Q: This Fv is meant to bind the heavy-metal-associated domain-containing protein from Ferrimicrobium acidiphilum. What chemical problem does the site pose? Residues are numbered sequentially along each chain shown.
Target: MIIIGKKTQSPRRLLSVAAHNGCGKRGQRIENREGWSLEVRSVELSAMDISCNHCKNTIENGITGIAGVSSVEVDIEAKRVTVVFDESQAKTDAVLAEMEELGYPAEVIAG
Starting heavy-chain and light-chain sequences: VH: QVQLQQSGPELVRPGASVKMSCKASGYDFTYRRMHWVKQRPGQALEWIGMIYPGYDIITLNQKFRGKATLNVDKSSNTAYMQLSSLTSEDSAVYYCARFLKRPSYWGQGTTLTVSS VL: DIQMTQSPASLSASVGETVTITCRASENIDGDLTWYQQKQGKSPQLLVYNVDKLGEGVPSRFSGSGSGTQFSLKINSLQPEDFGGYFCQHHNLNGATFGGGTKLEVK

Structure prediction before any mutation:
């Protein structure tokens, strides 16, 4: 789902992946935002180590956990990943870093 | 290129605390998980926990809750682990590591000796 | 929590032999399995990731296999440099678990 516009109250770093593991770190992102706008970006990545459904599931589960990501699609045969995200919450570099952490180093496809 | 440089060996008494460090270079420290691992002489690795600096996420192995405390200093790209209430069972080599699957990176280890 | 049971704990073999080390996960880990080699006094070195993919620079005499809960590392035609410690690891976003290790010694 794509949301265009601003809310009157910014989401506090609200759904970071492990914000509730007893760390007490929920305050840093969410409490101090006065509002936000949703700017949707779609990026296509190449990841040559993708080979199977387990790879797809690992990537989809991991990347979906990044705050601001609304969809992840993995094409196993093409070895490509398409990620749609809110630029106010996520950055392409954070997506690339997570791909590497998941074991699937990736590059943005320049076309 | 990527380097994980750990602090030097520690000799401490039972009951004390110790803080060791892992300075990271060659990558974006903010968006990479840092893991800590214990290895007693001769054998098995034990996972202590993980810290994800950019999202302020800390996950600890339940065995180490109350024993280990993980922190980072983002300005110096350094991860810290403090061990408290030390006993001889805490004598081990401690590694910081990135569990990347290609490649993986491990620090050189910090030897802790707890001796009365 | 997922537990990894590795066997054997120690293994004696001669140069030129083929050996197999196994790990069993307490539940399905969907191929999130890594093998490390560790020489005495050194940090672990990656051998195999994602069950069956060789790490960079790892000789082809190493191979991994398995699925679900049962995994193996096979070393064909052992070389003198292959003696040492071996560990399996399960790792995901929530944590990691290591097998108990296998000490591979020259016979």
């Amino acid at each position: 789902m794509i949301i265009i516009g601003k809310k009157t109250q910014s989401p506090r770093r609200l759904l970071s992946v492990a914000a509730h593991n007893g760390c007490g770190k929920r305050g840093q992102r969410i409490e101090n935002r006065e509002g936000w706008s949703l700017e949707v970006r779609s990026v296509e990545l190449s990841a040559m180590d993708i080979s199977c459904n387990h790879c797809k599931n690992t990537i989809e589960n991991g990347i979906t956990g990044i705050a601001g990501v609304s969809s992840v699609e993995v094409d196993i045969e093409a070895k490509r990943v398409t990620v749609v995200f809110d630029e106010s919450q996520a950055k392409t570099d954070a997506v690339l870093a997570e791909m590497e952490e998941l074991g699937y180093p990736a590059e943005v496809i320049a076309g | 290129q990527v380097q994980l440089q750990q602090s030097g060996p520690e000799l401490v008494r039972p009951g004390a605390s110790v803080k060791m460090s892992c300075k990271a270079s060659g990558y974006d420290f903010t968006y990479r998980r840092m893991h800590w691992v214990k290895q007693r002489p001769g054998q098995a690795l034990e996972w202590i926990g993980m810290i994800y600096p950019g999202y302020d996420i800390i996950t600890l192995n339940q065995k180490f809750r109350g024993k280990a405390t993980l922190n980072v200093d983002k300005s110096s790209n350094t991860a810290y682990m403090q061990l408290s209430s030390l006993t001889s069972e805490d004598s081990a080599v401690y590694y910081c590591a990135r569990f990347l699957k290609r490649p993986s990176y491990w620090g050189q280890g910090t030897t802790l000796t707890v001796s009365s | 929590d997922i537990q990894m049971t590795q066997s054997p704990a120690s293994l004696s073999a001669s140069v030129g032999e083929t050996v197999t080390i196994t790990c069993r996960a307490s539940e399905n880990i969907d191929g999130d399995l890594t093998w490390y080699q560790q020489k005495q006094g050194k940090s672990p070195q990656l051998l195999v990731y994602n069950v069956d993919k060789l790490g960079e620079g790892v000789p082809s005499r190493f191979s991994g296999s398995g699925s679900g809960t049962q995994f193996s590392l096979k070393i064909n035609s052992l070389q003198p440099e292959d003696f040492g410690g071996y560990f399996c690891q399960h790792h995901n976003l929530n944590g990691a678990t290591f097998g108990g290790g296998t000490k591979l010694e020259v016979k």

A: The site mixes two demands. One stretch of target helix carries three acids, E98, E100 and E101, with D93 nearby, so it is strongly negative. Woven between them are small or greasy residues, A94, A97 and L102, and a short way off lie N61, G62 and H54. A binder has to answer the charge while also covering the apolar surface. The starting design meets the acids with heavy-chain R32, R33 and R98, while heavy-chain L100 rests against E100 and E101, and light-chain L93 covers L102. Everything here, structures and outcomes alike, comes from computation; nothing was measured at the bench.

Q: Take the starting design as the incumbent. I wonder if you could help me understand the effect of heavy-chain I57L with light-chain Y49K/N50Q on how well the binder recognises the target. In the incumbent, I57 has no steady contact, Y49 only brushes target D49, and N50 only brushes target Y104.

A: Recognition is predicted to suffer, so the incumbent stays. The model can't place this variant reliably against the target, so there are no new contacts to read. The old residues did little at the interface, and their contacts don't explain the loss. Nor can it be pinned on any one of the three swaps.

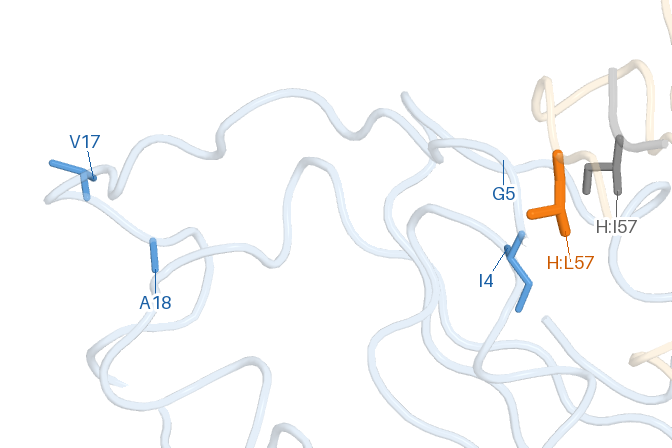
Close-up of heavy-chain I57L, with the old side chain in gray, the new one in orange and target residues I4, G5, V17 and A18 in blue. Throughout, dashed lines are the polar contacts of just the one model drawn; a bond that most other predictions lack is treated as absent in the text.

Q: Choose one label for light-chain D32E/K53N/N94Y: beneficial, detrimental, or neutral. D32 hydrogen-bonds to target H54 and sits against it, K53 comes only marginally near target D49, and N94 has no steady contact.

A: Detrimental, by prediction, and the incumbent is unchanged. Again no dependable placement emerges. D32 is the only one of the three with a substantial contact to lose. Glutamate keeps the negative charge but is longer, so a poorer fit beside H54 is possible. With three swaps made together, that stays a guess.

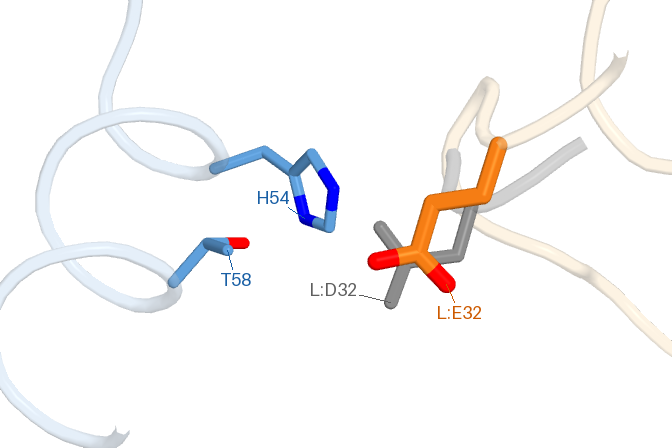
Close-up of light-chain D32E, with target residues H54 and T58.

Q: I'm deciding whether to order the heavy-chain Y55N variant of this binder. Y55 lies in CDR-H2 and grazes target I66 and A94. Does it bind the target better or worse than the incumbent?

A: Better; binding is predicted to improve, and Y55N is carried forward. The contacts don't explain why. N55 makes no steady contact of its own, and the binder's pose shifts. Heavy-chain Y31 now rests against target D93, though heavy-chain D28 also comes close to that acid, an unfavourable pairing of like charges. Three contacts disappear: the hydrogen bond from heavy-chain Y52 to E98, the salt bridge from heavy-chain R98 to E101, and the hydrogen bond from light-chain D32 to H54.

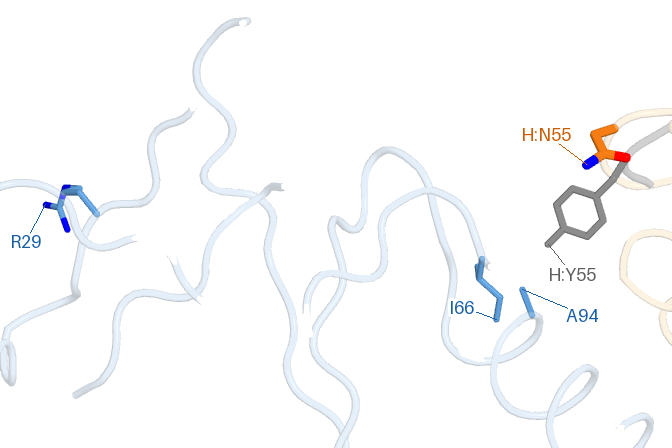
Close-up of heavy-chain Y55N, with target residues R29, I66 and A94.

Q: The incumbent now carries heavy-chain Y55N. I wonder if you could help me understand the effect of heavy-chain Y31R/R32N/L100F on recognition. Y31 covers target D93 and A94; R32 lies against A97 and E101 and forms a salt bridge with E100; L100 rests on E100 and E101.

A: Recognition is predicted to suffer badly, and the incumbent stays. The model finds no trustworthy pose. The trio alters three working contacts at once, including the charge pair between R32 and E100, which asparagine cannot replace because it is neutral. How much each swap contributes can't be told from this variant.

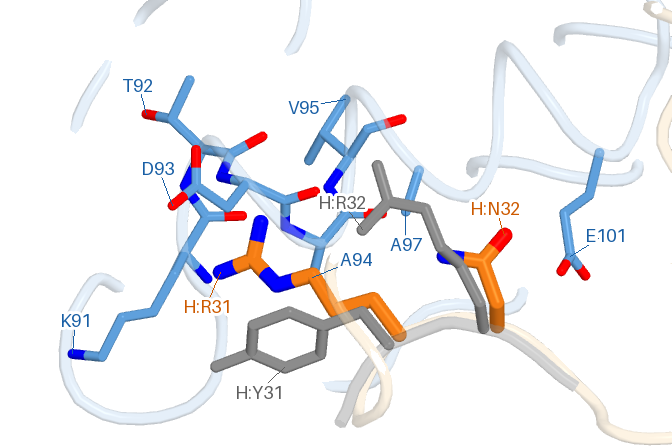
Close-up of heavy-chain Y31R/R32N laid onto the earlier design's pose, with target residues K91, T92, D93, A94, V95, A97 and E101.

Q: Choose one label for heavy-chain L100R alone: beneficial, detrimental, or neutral. L100 sits in CDR-H3, against E100 and E101 of the target.

A: Detrimental, according to the prediction, so L100 remains. Yet the new contacts look attractive: R100 lies against E100 and forms a salt bridge with it. Elsewhere, light-chain D32 regains its hydrogen bond to H54, and light-chain Y49 packs against and hydrogen-bonds to target D49. What goes missing is the contact with E101. A likely reading is that one more positive charge doesn't repay the loss of leucine's compact, apolar side chain.

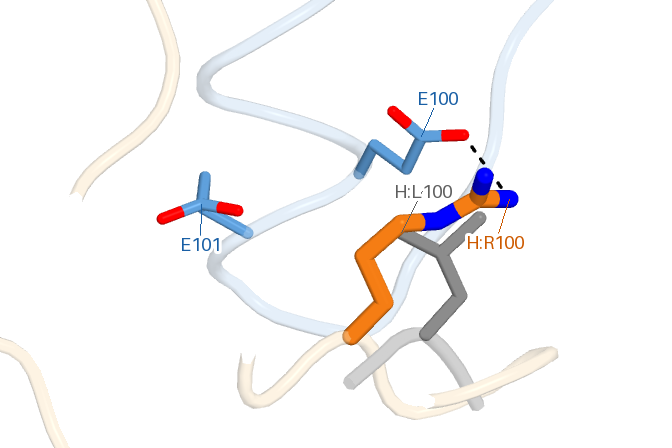
Close-up of heavy-chain L100R, with target residues E100 and E101.

Q: I'm deciding whether to order heavy-chain L100K instead. It replaces the same leucine, with its contacts to E100 and E101, by a different positive residue. Better or worse than the incumbent?

A: Worse; binding is predicted to drop, and the incumbent holds. K100 behaves much like arginine did: it touches E100 and pairs with its charge, but no longer covers E101, and the pose shifts. Two different basic side chains now give the same verdict, which suggests that extra positive charge isn't what this position lacks.

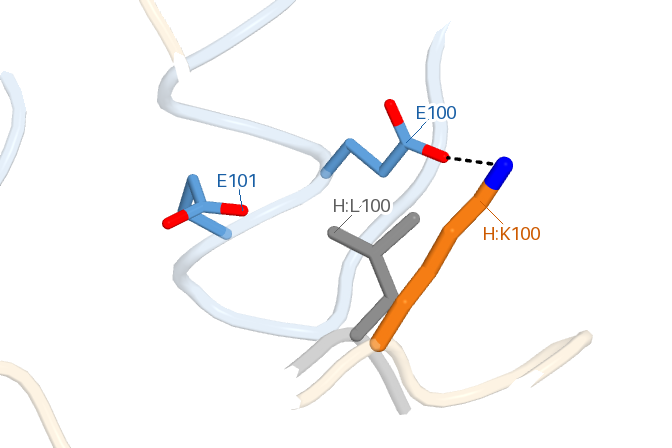
Close-up of heavy-chain L100K, with target residues E100 and E101.

Q: I wonder if you could help me understand the effect of light-chain D32H on how well the binder recognises the target. In the incumbent, D32 is only marginally in contact with target H54.

A: Recognition is predicted to suffer badly, so D32 stays. No reliable pose is found for the variant. The swap trades an acid for a bulkier aromatic ring and sets histidine near histidine. Losing a negative group that can pair with H54 is a plausible cause, though the incumbent's weak contact here makes so large a penalty hard to explain fully.

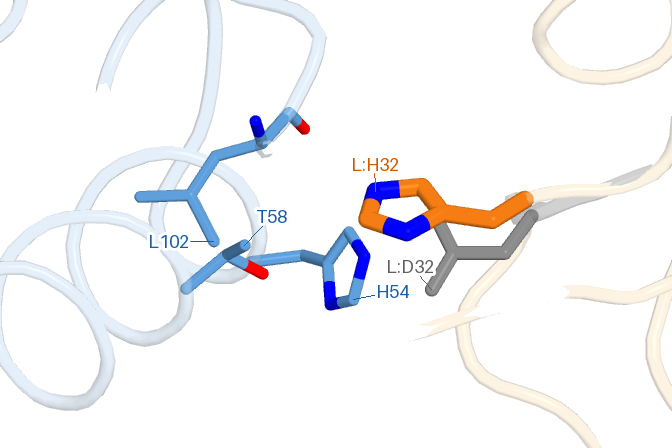
Close-up of light-chain D32H laid onto the earlier design's pose, with target residues H54, T58 and L102.

Q: Choose one label for heavy-chain R33Y: beneficial, detrimental, or neutral. R33 forms salt bridges with target E98 and E101, and its backbone also hydrogen-bonds to E101.

A: Strongly detrimental, in the model's view, and the incumbent is kept. The variant has no pose worth trusting. Tyrosine is neutral, so it can't replace a positive charge that serves two acids at once. That is the likeliest reason for the large loss.

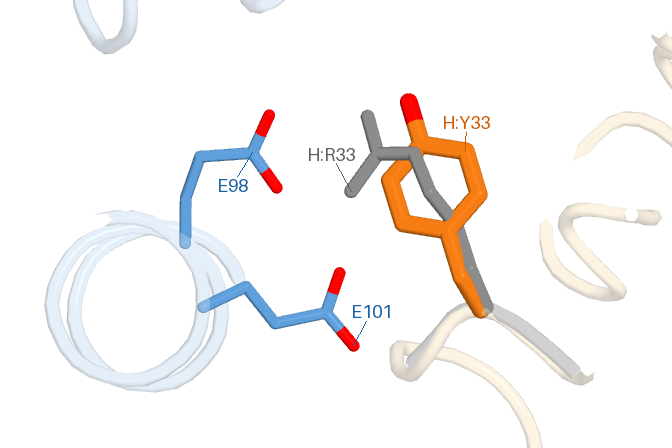
Close-up of heavy-chain R33Y laid onto the earlier design's pose, with target residues E98 and E101.

Q: I'm deciding whether to order heavy-chain L100N, a neutral polar replacement for the leucine that rests on E100 and E101. Better or worse than the incumbent?

A: Worse; the computed binding drops, and L100 stays. N100 only skims E100 and E101. The pose also shifts, relieving the clash of like charges between heavy-chain D28 and D93 but costing the salt bridge from heavy-chain R98 to E100. Asparagine is smaller in apolar surface and more polar than leucine, so weaker packing probably contributes.

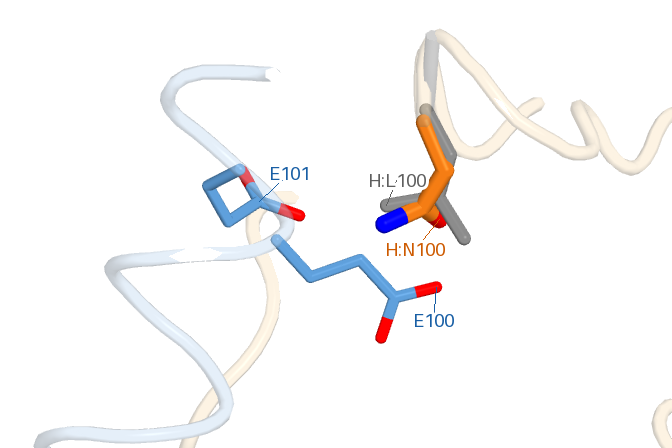
Close-up of heavy-chain L100N, with target residues E100 and E101.

Q: I wonder if you could help me understand the effect of heavy-chain R32Y on recognition. R32 lies against target A97 and E101 and forms a salt bridge with E100.

A: Recognition is predicted to look essentially the same, so the incumbent isn't replaced. Y32 gives up the charge pair but hydrogen-bonds to E100 and packs against A97, E100 and E101. Y31 beside it also reaches A97, while the salt bridge from heavy-chain R98 to E100 is lost. Tyrosine's ring and hydroxyl seem to make up for the missing charge here, as they did not at position 33.

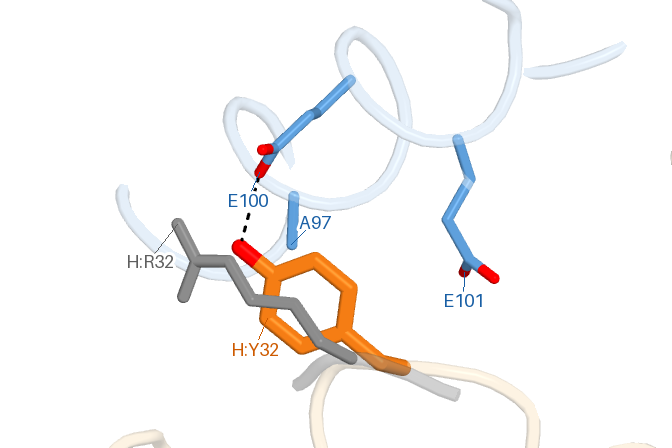
Close-up of heavy-chain R32Y, with target residues A97, E100 and E101.

Q: Choose one label for heavy-chain Y31V: beneficial, detrimental, or neutral. Y31 covers target D93 and A94.

A: Strongly detrimental, as predicted, and Y31 stays. The model can't settle the variant on the target. Valine is apolar but much smaller and has no aromatic ring, so it probably can't cover the same surface.

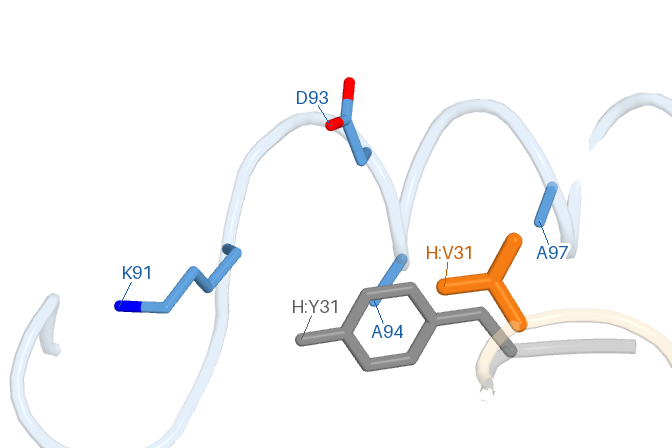
Close-up of heavy-chain Y31V laid onto the earlier design's pose, with target residues K91, D93, A94 and A97.

Q: I'm deciding whether to order heavy-chain D28T/R32Y/L100T. D28 sits close to target D93, like charge to like; R32 contacts A97 and E101 and pairs with E100; L100 rests on E100 and E101. Better or worse than the incumbent?

A: Better; binding is predicted to improve, and all three swaps are carried forward. T28 has no steady contact, but the repulsion with D93 is gone. Y32 packs against A97 and E101 and hydrogen-bonds to E100, T100 keeps contact with E100, and Y31 gains A97 as the pose shifts. Relief of the like charges may help. R32Y alone was about neutral, but D28T and L100T weren't tested alone, so the gain belongs to the set.

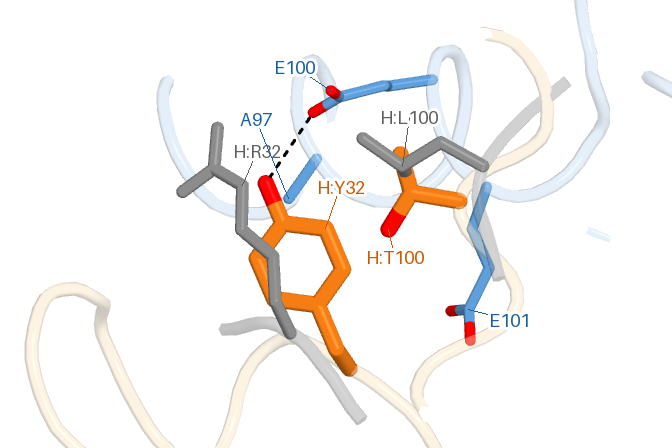
Close-up of heavy-chain R32Y/L100T, with target residues A97, E100 and E101.

Q: The incumbent now has heavy-chain D28T/R32Y/Y55N/L100T. I wonder if you could help me understand the effect of light-chain L93A on recognition. L93, in CDR-L3, packs against target L102.

A: Recognition is predicted to suffer badly, and L93 stays. A93 makes no steady contact with the target at all. Alanine is apolar too, but too small to fill leucine's place, so the loss of greasy contact with L102 is the natural explanation.

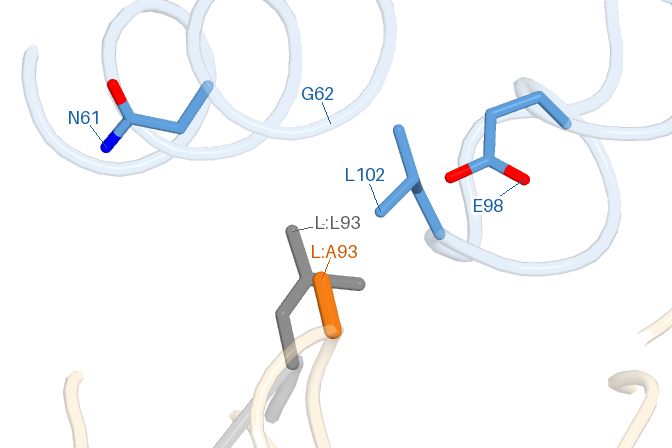
Close-up of light-chain L93A, with target residues N61, G62, E98 and L102.

Q: Choose one label for light-chain D30Y: beneficial, detrimental, or neutral. D30 rests against target H54, and its backbone hydrogen-bonds to the same residue.

A: Beneficial, by prediction, so D30Y joins the incumbent. Y30 still packs against H54, though the backbone hydrogen bond is no longer seen. The pose shifts, and light-chain L93 now reaches N61 and G62. An aromatic ring offers H54 a broader surface than aspartate does, which may be part of the benefit.

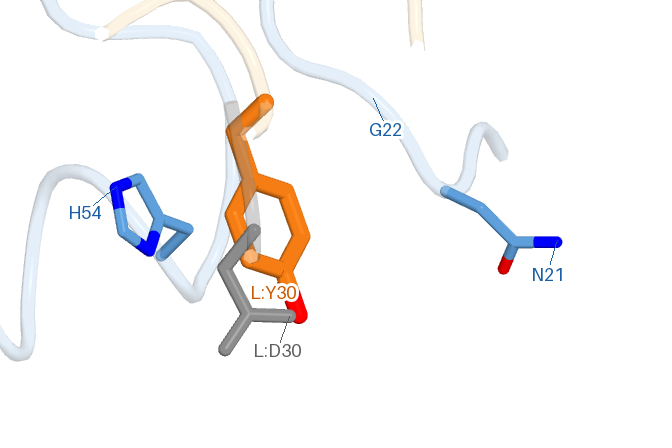
Close-up of light-chain D30Y, with target residues N21, G22 and H54.

Q: With light-chain D30Y added to the incumbent, I'm deciding whether to order heavy-chain Y32R, which restores the original arginine. Y32 packs on A97 and E101 and hydrogen-bonds to E100. Better or worse?

A: Worse; binding is predicted to drop, and Y32 stays. R32 looks busy: salt bridges with E100 and E101, a side-chain hydrogen bond to the backbone of A97, and packing on A97 and E101. But the pose shifts, heavy-chain R33 loses its packing on E101, and light-chain L93 loses G62. Those losses may outweigh the added charge pairs. The two residues scored about equally in an earlier incumbent, so the preference depends on the surroundings.

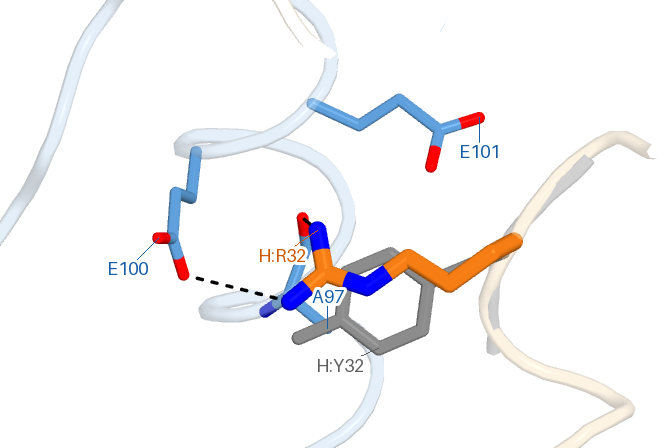
Close-up of heavy-chain Y32R, with target residues A97, E100 and E101.

Q: I wonder if you could help me understand the effect of heavy-chain Y31R/G54P with light-chain Y30F on recognition. Y31 covers target D93, A94 and A97, G54 has no steady contact, and Y30 packs against H54.

A: Recognition is predicted to suffer badly, and the incumbent stays. R31 forms a salt bridge with D93 and still covers A94 and A97, P54 touches nothing steadily, and F30 stays against H54. Light-chain L93, however, loses N61 and G62. That loss may matter, but the variant doesn't show which swap causes it.

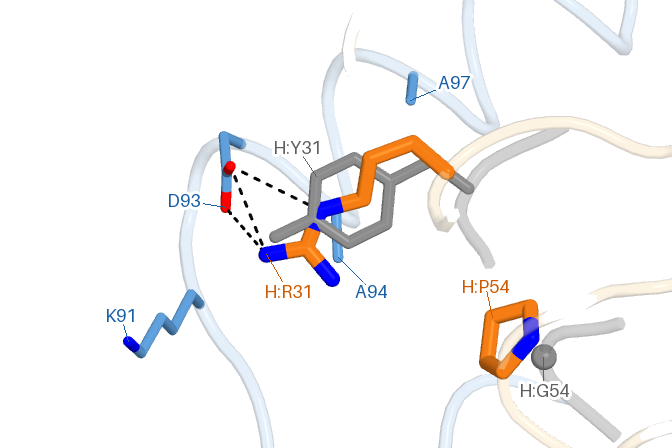
Close-up of heavy-chain Y31R/G54P, with target residues K91, D93, A94 and A97.

Q: Choose one label for light-chain L93M: beneficial, detrimental, or neutral. L93 packs against target N61, G62 and L102.

A: Detrimental, the model predicts, so L93 remains. M93 keeps L102 but loses N61 and G62 as the pose shifts. Methionine is also apolar, so greasiness alone isn't enough; leucine's shape appears to suit this spot better.

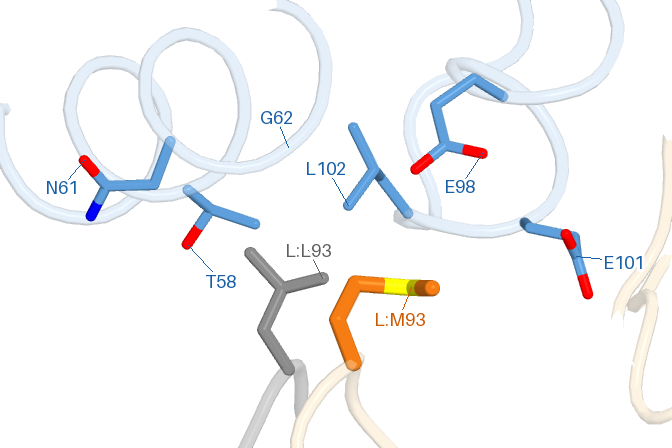
Close-up of light-chain L93M, with target residues T58, N61, G62, E98, E101 and L102.

Q: Which design stands at the end, and how does it compare with the start?

A: The final incumbent carries heavy-chain D28T/R32Y/Y55N/L100T and light-chain D30Y, and it is predicted to bind far better than the starting design. Its modelled interface is confident. Besides the contacts already described, the side chain of heavy-chain N55 now hydrogen-bonds to the backbone of G65, and light-chain D32 hydrogen-bonds to H54.
Final heavy-chain and light-chain sequences: VH: QVQLQQSGPELVRPGASVKMSCKASGYTFTYYRMHWVKQRPGQALEWIGMIYPGNDIITLNQKFRGKATLNVDKSSNTAYMQLSSLTSEDSAVYYCARFTKRPSYWGQGTTLTVSS VL: DIQMTQSPASLSASVGETVTITCRASENIYGDLTWYQQKQGKSPQLLVYNVDKLGEGVPSRFSGSGSGTQFSLKINSLQPEDFGGYFCQHHNLNGATFGGGTKLEVK

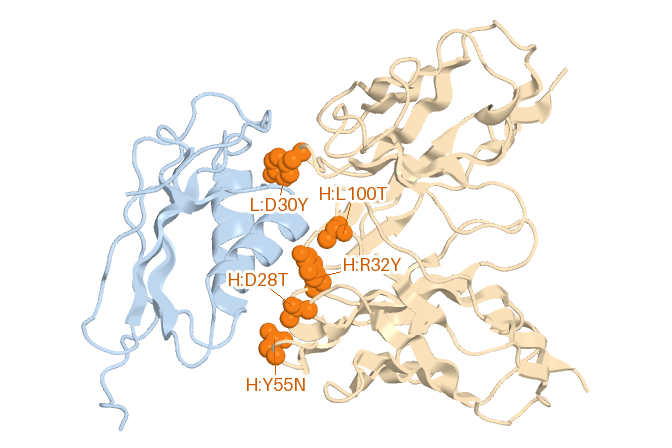
The whole final complex, with the target in pale blue, the binder in pale orange and the side chains that differ from the start as orange spheres.

Q: So what does this target want from a binder?

A: The predictions favor one well-placed positive charge over many. Heavy-chain R33 should stay basic, since it serves E98 and E101 and its tyrosine swap fares far worse. At heavy-chain 31, keep the large aromatic tyrosine over D93, A94 and A97: valine alone is far worse, and arginine appears only in groups that fail. At 32, tyrosine is the safer choice in the final setting, though arginine matched it earlier.

At heavy-chain 100, avoid arginine, lysine and asparagine, each worse than leucine when tested alone. Threonine works alongside D28T/R32Y, but its own share is unknown. Asparagine is favored over tyrosine at 55, and removing the acid at 28 is sensible next to D93, though untested alone.

On the light chain, L93 needs to stay leucine, because alanine is too small and methionine loses N61 and G62. An aromatic tyrosine at 30 suits H54 better than aspartate. Keep the acid at 32: histidine is far worse, and glutamate came only in a losing group. Above all, the predictions warn against judging a swap by its new salt bridge, since several variants gain one and still lose ground.